# Nanobody mutations against Fusobacterium serine hydroxymethyltransferase

The target, serine hydroxymethyltransferase from Fusobacterium (possibly one domain of it): MKWKNKDNGGDIMIKDLKAQAEKAINEVNFRYSRGMKFFLEDLMAVQVCLNETNYSSFKGYLSNKLQNEKIAVPTWINGKKGFMKKY

The starting nanobody, numbered sequentially rather than by an antibody scheme: QVQLQESGGGLVQPGGSLRLSCAASGSTFPLLAMGWYRQVPGKERELVATISRIGFTDFADSARGRFTISRGNAKNTVYLQMNNLKPEDTAVYYCWSRESPDSPPLTWGQGTQVTVSS

Here is the predicted structure of the unmutated complex.
């Protein structure tokens, strides 16, 4: 996935998308047990995305990675899309 | 409106230490993640250290093991303790925070200059 630059002189502060996603996964595994629900926006690894275009793109990337690695599945939490921890 | 103010920079010899402070005013609630980034003129900004509202921390590889980060939630303050400083740590250091999932991050401030030189 290709990051976009914003703000003149601005650039991607998260230079390695794969490494950042692994940090997010470690946070998920540390904080949540099987069956617990969460939003991606609850994760510090997501909150640090200071470029808003990359914020949206990273959430999409992370969503796919969580599902493909069978870590979490999409679920609705009070009308908002979130995730539920699996094995 | 939340406003950020950095302080604590200065000139220090290699191997020395500095403690940066950032005060966030205008909020009665603990902010979400808070942290620091740095920039050398003509280069991209680098995330240095981050701390979550609940105290979970992360660091750039260049800072890991030398820097520590802490926060005071009652006053929405964040501190960066920098030890064993090296010339490559020379930069302007900026505080940042995220107030809510739906708001852009707060990155306003003049920054504080850190210079590591003999």
């Amino acid at each position: 996935m290709k990051w976009k630059n914003k703000d003149n002189g601005g650039d991607i502060m998260i230079k390695d998308l794969k490494a950042q996603a692994e940090k997010a996964i470690n946070e998920v595994n540390f904080r949540y047990s099987r069956g617990m629900k969460f939003f991606l926006e609850d994760l510090m690894a997501v909150q640090v995305c200071l470029n808003e275009t990359n914020y949206s793109s990273f959430k999409g990337y992370l969503s796919n990675k969580l599902q493909n690695e069978k870590i979490a599945v999409p679920t609705w939490i009070n009308g908002k899309k979130g995730f539920m921890k699996k094995y | 409106q939340v406003q950020l103010q950095e302080s604590g920079g200065g000139l220090v010899q290699p191997g020395g230490s500095l403690r940066l402070s950032c005060a966030a005013s205008g909020s009665t609630f603990p902010l979400l993640a808070m942290g620091w980034y740095r920039q050398v003129p003509g280069k991209e900004r680098e995330l240095v250290a981050t701390i979550s509202r609940i105290g979970f921390t992360d660091f750039a590889d260049s800072a890991r093991g030398r820097f520590t980060i802490s926060r005071g939630n009652a006053k929405n303050t964040v501190y960066l303790q920098m030890n064993n400083l090296k010339p490559e740590d020379t930069a302007v250091y900026y505080c940042w925070s995220r107030e809510s999932p739906d708001s852009p991050p707060l990155t306003w401030g003049q920054g504080t200059q850190v210079t590591v030189s003999s």

All structures and effects on binding described here are computer predictions, not laboratory measurements.

## The CDR loops and target M44, Q47 and V48

What does S52Y/F56N/D58Y/W96M do, given that binder S52 touches target M44, F56 touches E27 and M44, D58 pairs with K23, and W96 touches V48 and L50? Predicted binding is much weaker than for the starting design, which remains the parent sequence until a candidate improves on it. The nanobody cannot be placed reliably, and no single mutation can be blamed.

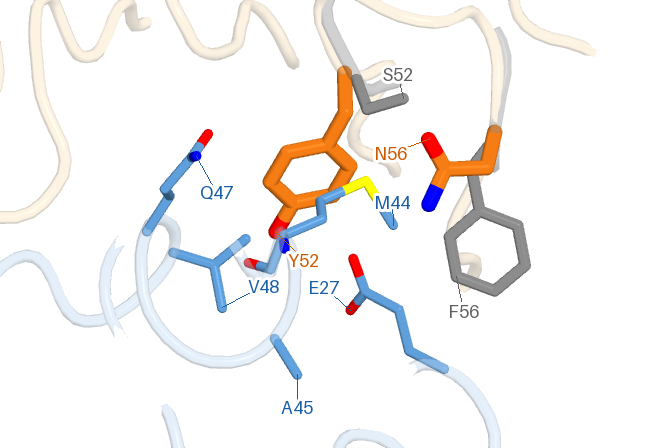
F56N and S52Y are overlaid on the parent pose near target E27, M44 and V48, with old side chains gray, new ones orange and target residues blue. Only one of the repeated predictions is pictured each time, with dashes for its possible hydrogen bonds; the text goes by what most predictions agree on, which may be fewer bonds.

How does L32N/W96Y/R98G/P105I fare? Binder L32 touches target Q47, W96 and P105 meet target L50, and R98 hydrogen-bonds to the backbone of target Q47 and C49 while pairing with E52. Predicted affinity decreases sharply. The new contacts are uncertain, though glycine cannot replace arginine's side-chain bonds.

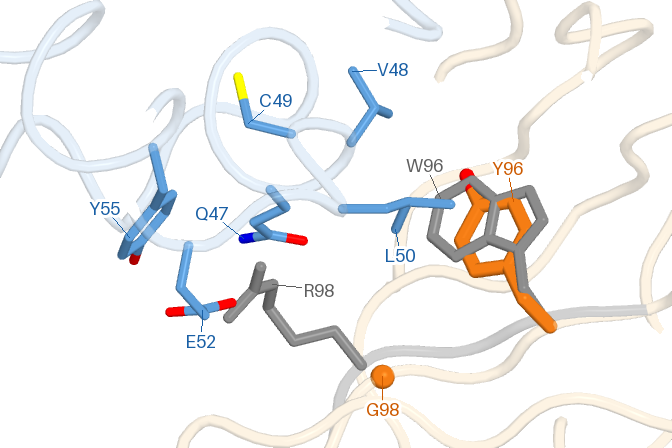
R98G and W96Y are overlaid on the parent pose near target Q47, C49, L50 and E52.

Binder P101 rests against target E41, and its backbone hydrogen-bonds to target Y55, so what follows from P101Q? The candidate is predicted to bind more weakly. With its placement uncertain, the contacts offer no explanation.

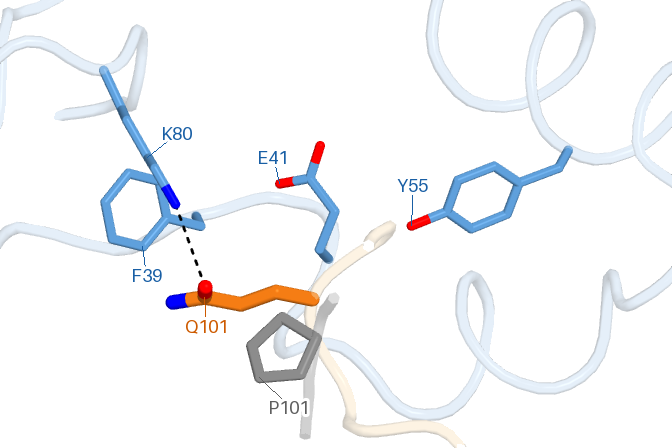
P101Q is shown with target F39, E41, Y55 and K80.

What about F56I, where the binder's ring lies against target E27 and M44? Predicted binding is weaker. No dependable arrangement emerges, but a branched hydrophobic side chain may be a poor substitute for a broad, flat ring.

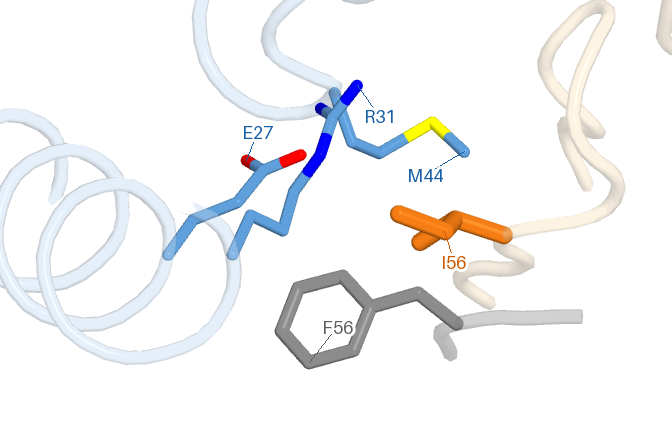
F56I appears beside target E27, R31 and M44.

Does L106I matter, when binder L106 has no consistent contact with the target? Predicted affinity decreases. The modelled complex becomes uncertain, and no lost contact accounts for the result.

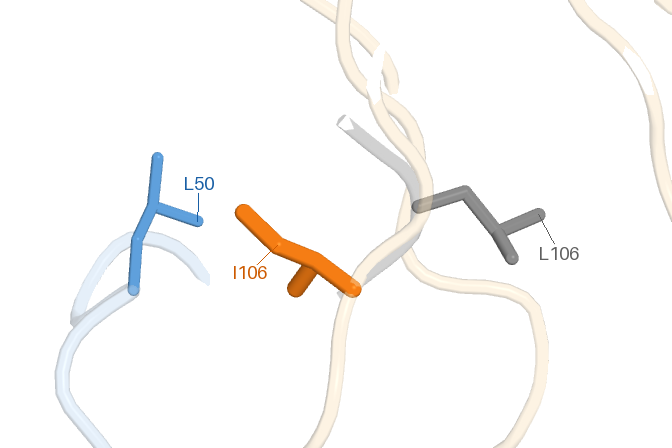
L106I is overlaid on the parent pose near target L50.

What happens when L32K puts a charge where the binder's leucine touches target Q47? This candidate is predicted to bind more weakly. Its contacts are unresolved, but flexible, charged lysine may cover this spot less well than leucine.

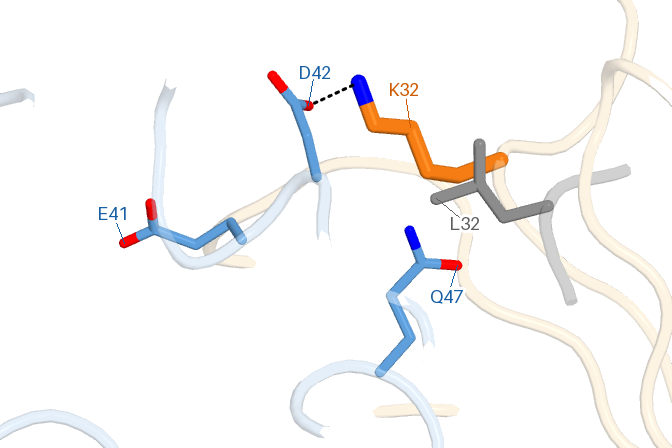
L32K is shown with target E41, D42 and Q47.

Binder T107 only grazes target L50, so how does T107E turn out? Predicted binding is much weaker. There is no trustworthy placement, and although a charge near leucine could be unfavorable, so faint a contact hardly explains the size of the loss.

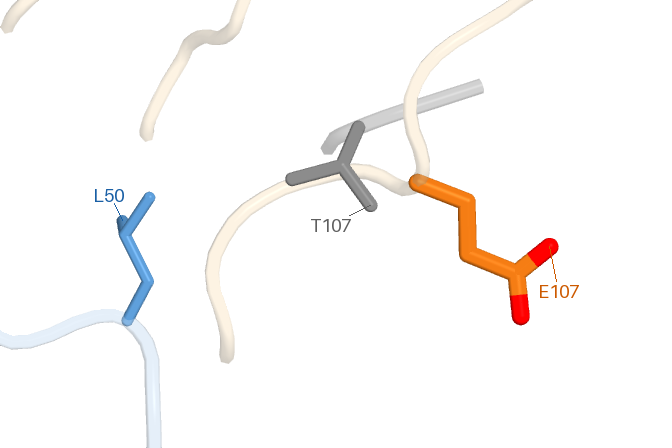
T107E is superimposed on the parent pose beside target L50.

What does T50D do where the binder's threonine sits against target M44 and V48? Predicted affinity decreases. The new contacts are unclear, but aspartate would probably have to shed water against two nonpolar side chains that offer its charge no partner.

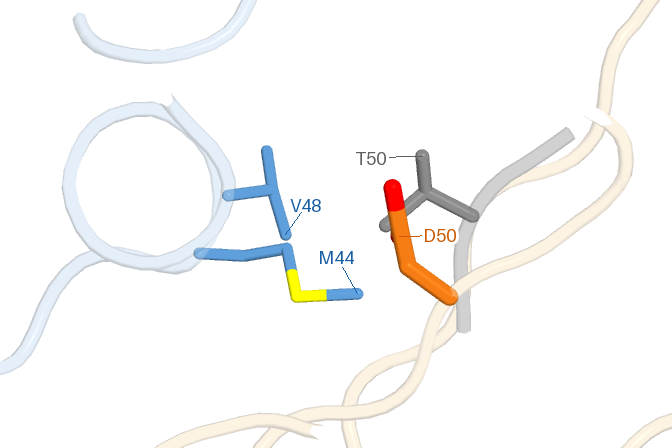
T50D appears with target M44 and V48.

And S52D, at a binder serine that also touches target M44? The candidate is predicted to bind far more weakly. It finds no reliable position, plausibly because a carboxylate is poorly suited to a methionine surface.

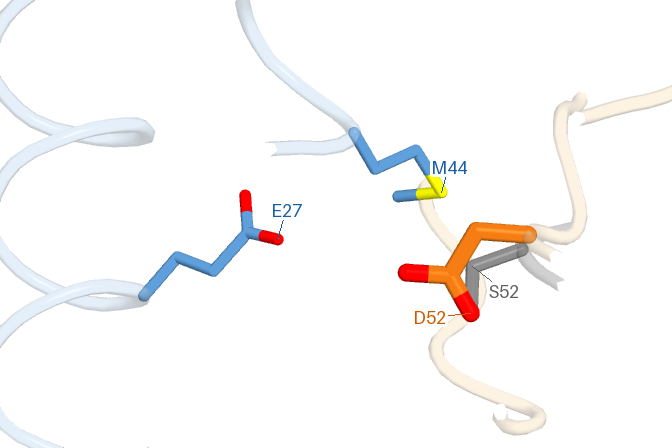
S52D is overlaid on the parent pose near target E27 and M44.

Binder D58 forms a salt bridge with target K23, so what is the effect of D58N? Predicted binding is weaker. The geometry is uncertain, but asparagine keeps roughly the same shape without the charge, which suggests that the attraction helps in the starting arrangement.

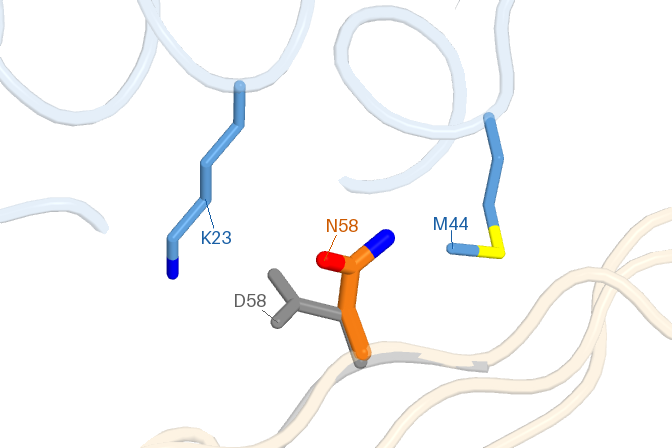
D58N is superimposed on the parent pose near target K23 and M44.

What comes of P104G, at a binder proline that just brushes target E52? Predicted affinity decreases. No new contacts can be assigned, though exchanging rigid proline for flexible glycine may loosen CDR3.

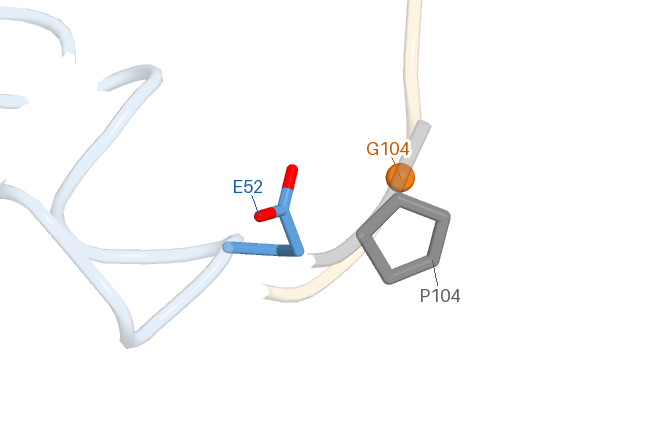
P104G is overlaid on the parent pose beside target E52.

How does T50E fare, placing a longer acid where the binder's threonine meets target M44 and V48? Predicted binding is much weaker, so the starting design is still the parent sequence. The placement is unreliable, but together with T50D the result suggests that this nonpolar patch disfavors negative charge.

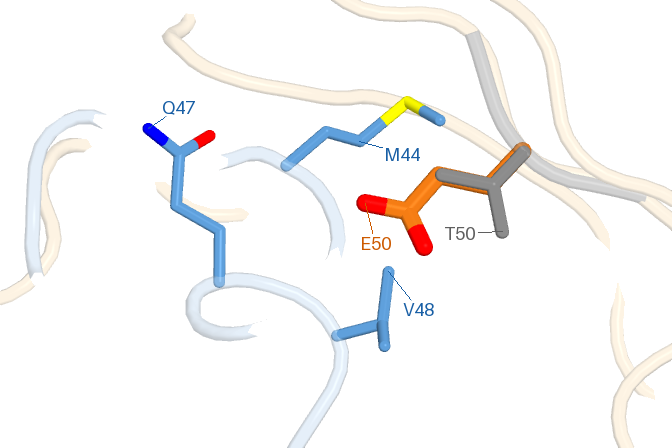
T50E is superimposed on the parent pose near target M44, Q47 and V48.

## The CDR loops and target E41, D42 and Y55

What does T50L/I54V/P101Q/L106I do? Binder T50 touches target M44 and V48, I54 grazes target R31, P101 meets target E41 and Y55, and L106 has no steady partner. The candidate is predicted to bind more tightly and becomes the parent sequence.

The nanobody shifts on the target. Binder L50 now lies against target M44, Q47 and V48, while V54 meets target D42, Q101 touches target E41, and I106 reaches target L50. Elsewhere, binder Y37, F56 and D58 gain contacts with target L50, Y32 and M44, respectively. Binder A33 loses its backbone hydrogen bond to target Q47, and binder S52 and F56 draw away from target M44 and E27.

Leucine plausibly suits the nonpolar patch where acids fare badly, but its contribution is not isolated. P101Q and L106I each weaken predicted binding alone, so their effects may depend on the other mutations or on the shift.

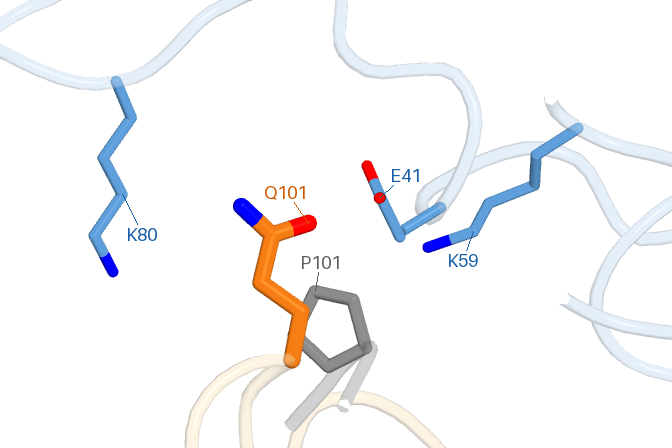
P101Q is shown near target E41, K59 and K80, with the old binder overlaid on the new pose.

What follows from R98L, when the binder's arginine hydrogen-bonds to target Q47 and the backbone of Q47 and C49, and leans on Y55? Predicted affinity decreases greatly, and the mutation is dropped. The complex is uncertain, but leucine's inability to make side-chain hydrogen bonds is a likely cause.

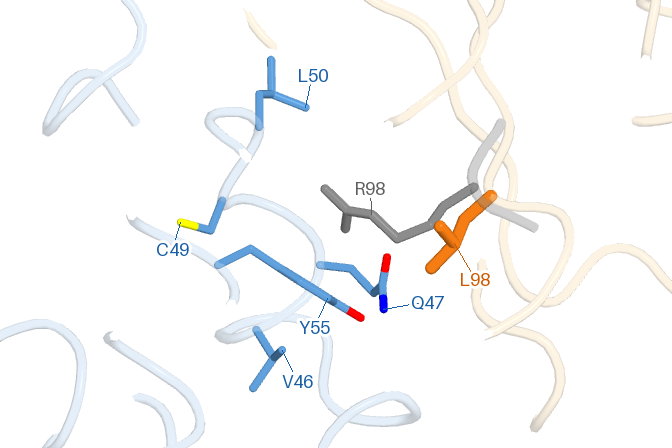
R98L is overlaid on the parent pose near target Q47, C49 and Y55.

How does S52A/R53K/Q101W/I106L compare? Binder S52 skims target D42 and M44, R53 forms a salt bridge with target D42, Q101 touches target E41, and I106 touches target L50. Predicted binding is far weaker, and the parent sequence stays. Without a reliable structure, tryptophan's bulk and an altered salt bridge are only possible causes.

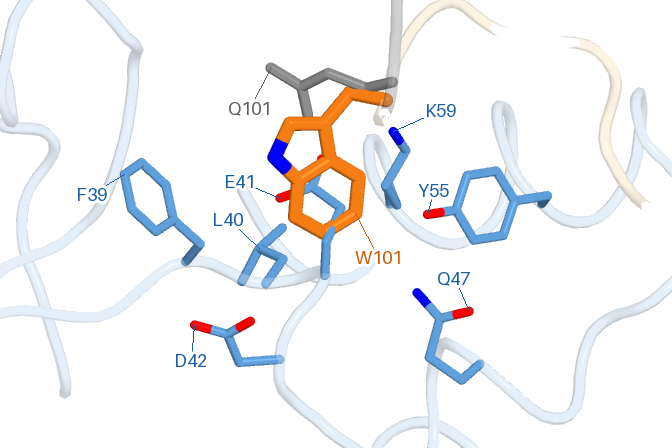
Q101W is superimposed on the parent pose near target F39, E41, D42 and Y55.

What about L32F/F56L/R98L/P105Y? Binder L32 now touches target E41, F56 lies against target R31 and Y32, R98 bonds to target Q47 and C49, and P105 meets target E52. This candidate is predicted to bind much more weakly and is set aside. Its contacts are unresolved, and because R98L alone causes a large loss, the other mutations cannot be judged.

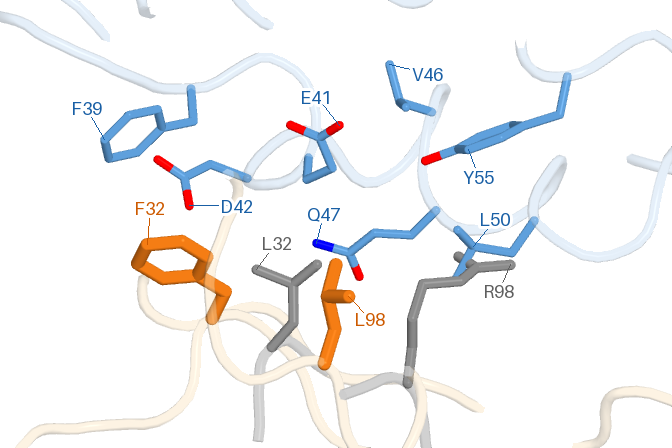
R98L and L32F appear with target E41, Q47 and Y55.

## CDR3 and target E52

What happens when P105E puts an acid where the binder's proline rests against target E52? Predicted affinity increases, and the mutation joins the parent sequence. Binder E105 only brushes target E52, and binder R98 no longer presses against target Q47, though its hydrogen bonds remain. These contacts do not explain the gain.

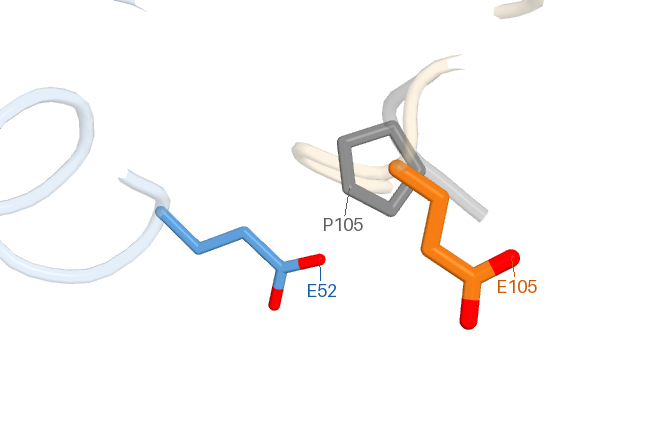
P105E is shown beside target E52.

With that glutamate only lightly touching target E52, what does the charge reversal E105R do? Predicted binding is stronger, and the mutation is carried forward. Binder R105 has no consistent target contact, while binder L32 gains contact with target Q47 and binder P104 loses contact with target E52. Relief of repulsion is possible, but both charges improve on proline, so an effect on loop shape may also be involved.

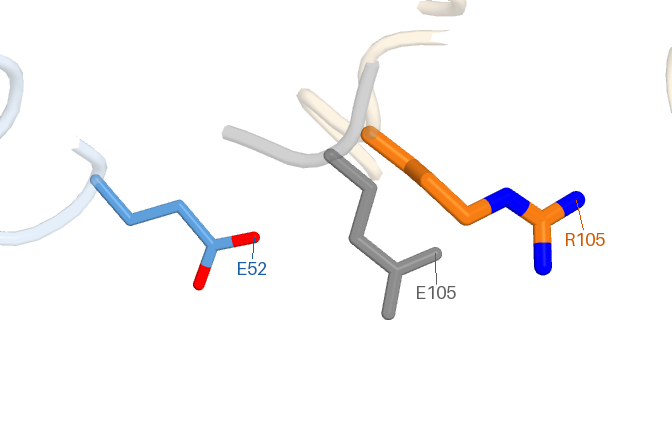
E105R appears next to target E52.

## CDR2 and target R31 and Y32

What does F56D do where the binder's ring lies against target R31 and Y32? Predicted affinity decreases steeply, so phenylalanine stays. Binder D56 forms a salt bridge with target R31 and touches M44, and binder P104 and I106 gain contacts with target E52. However, binder T57 loses its backbone hydrogen bond to target R31, R98 loses its bond to the target Q47 backbone, and L32 parts from that same glutamine. The new salt bridge apparently cannot repay the loss of the ring and these other contacts.

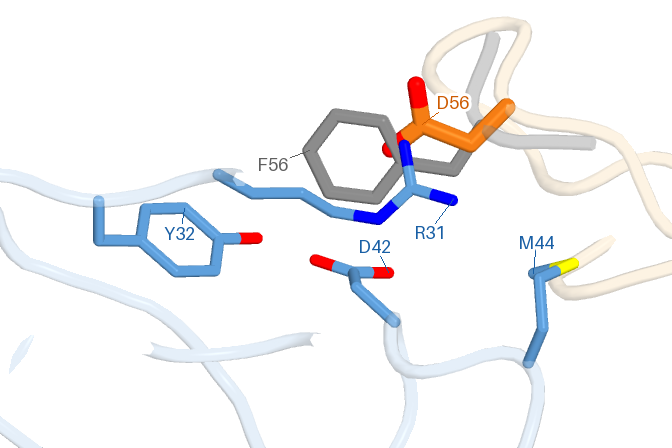
F56D is shown with target R31, Y32, D42 and M44.

## The whole interface

The best design carries T50L/I54V/P101Q/P105R/L106I and is predicted to bind much more tightly than the starting nanobody, with a confidently modelled interface.

Its sequence: QVQLQESGGGLVQPGGSLRLSCAASGSTFPLLAMGWYRQVPGKERELVALISRVGFTDFADSARGRFTISRGNAKNTVYLQMNNLKPEDTAVYYCWSRESQDSPRITWGQGTQVTVSS

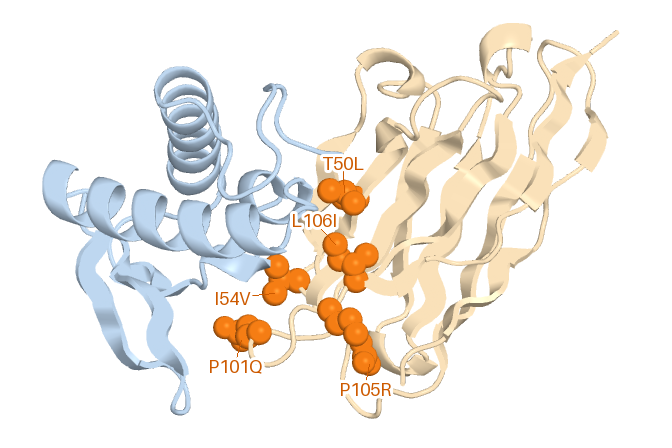
The final complex shows the target in pale blue and the binder in pale orange, with side chains that differ from the start as orange spheres.

The predictions favor nonpolar cover for the target's hydrophobic residues: binder L50 against target M44 and V48, and binder Y37, W96, I106 and W108 around target L50. Single mutations support keeping arginine at binder position 98, bonded to target Q47 and C49, and phenylalanine at 56, against target R31 and Y32.

Polar contacts complete the modelled interface, with binder R53 pairing with target D42, binder D102 with target K80, and binder Q101 hydrogen-bonding to target E41, though their separate contributions are untested. At binder position 105, the predictions prefer arginine to glutamate and either to proline.

They disfavor acids at binder positions 50, 52, 56 and 107, lysine at 32 and glycine at 104, although all but position 56 are tested only in the starting arrangement. They also argue against giving up the ring of binder F56 or the hydrogen bonds of binder R98.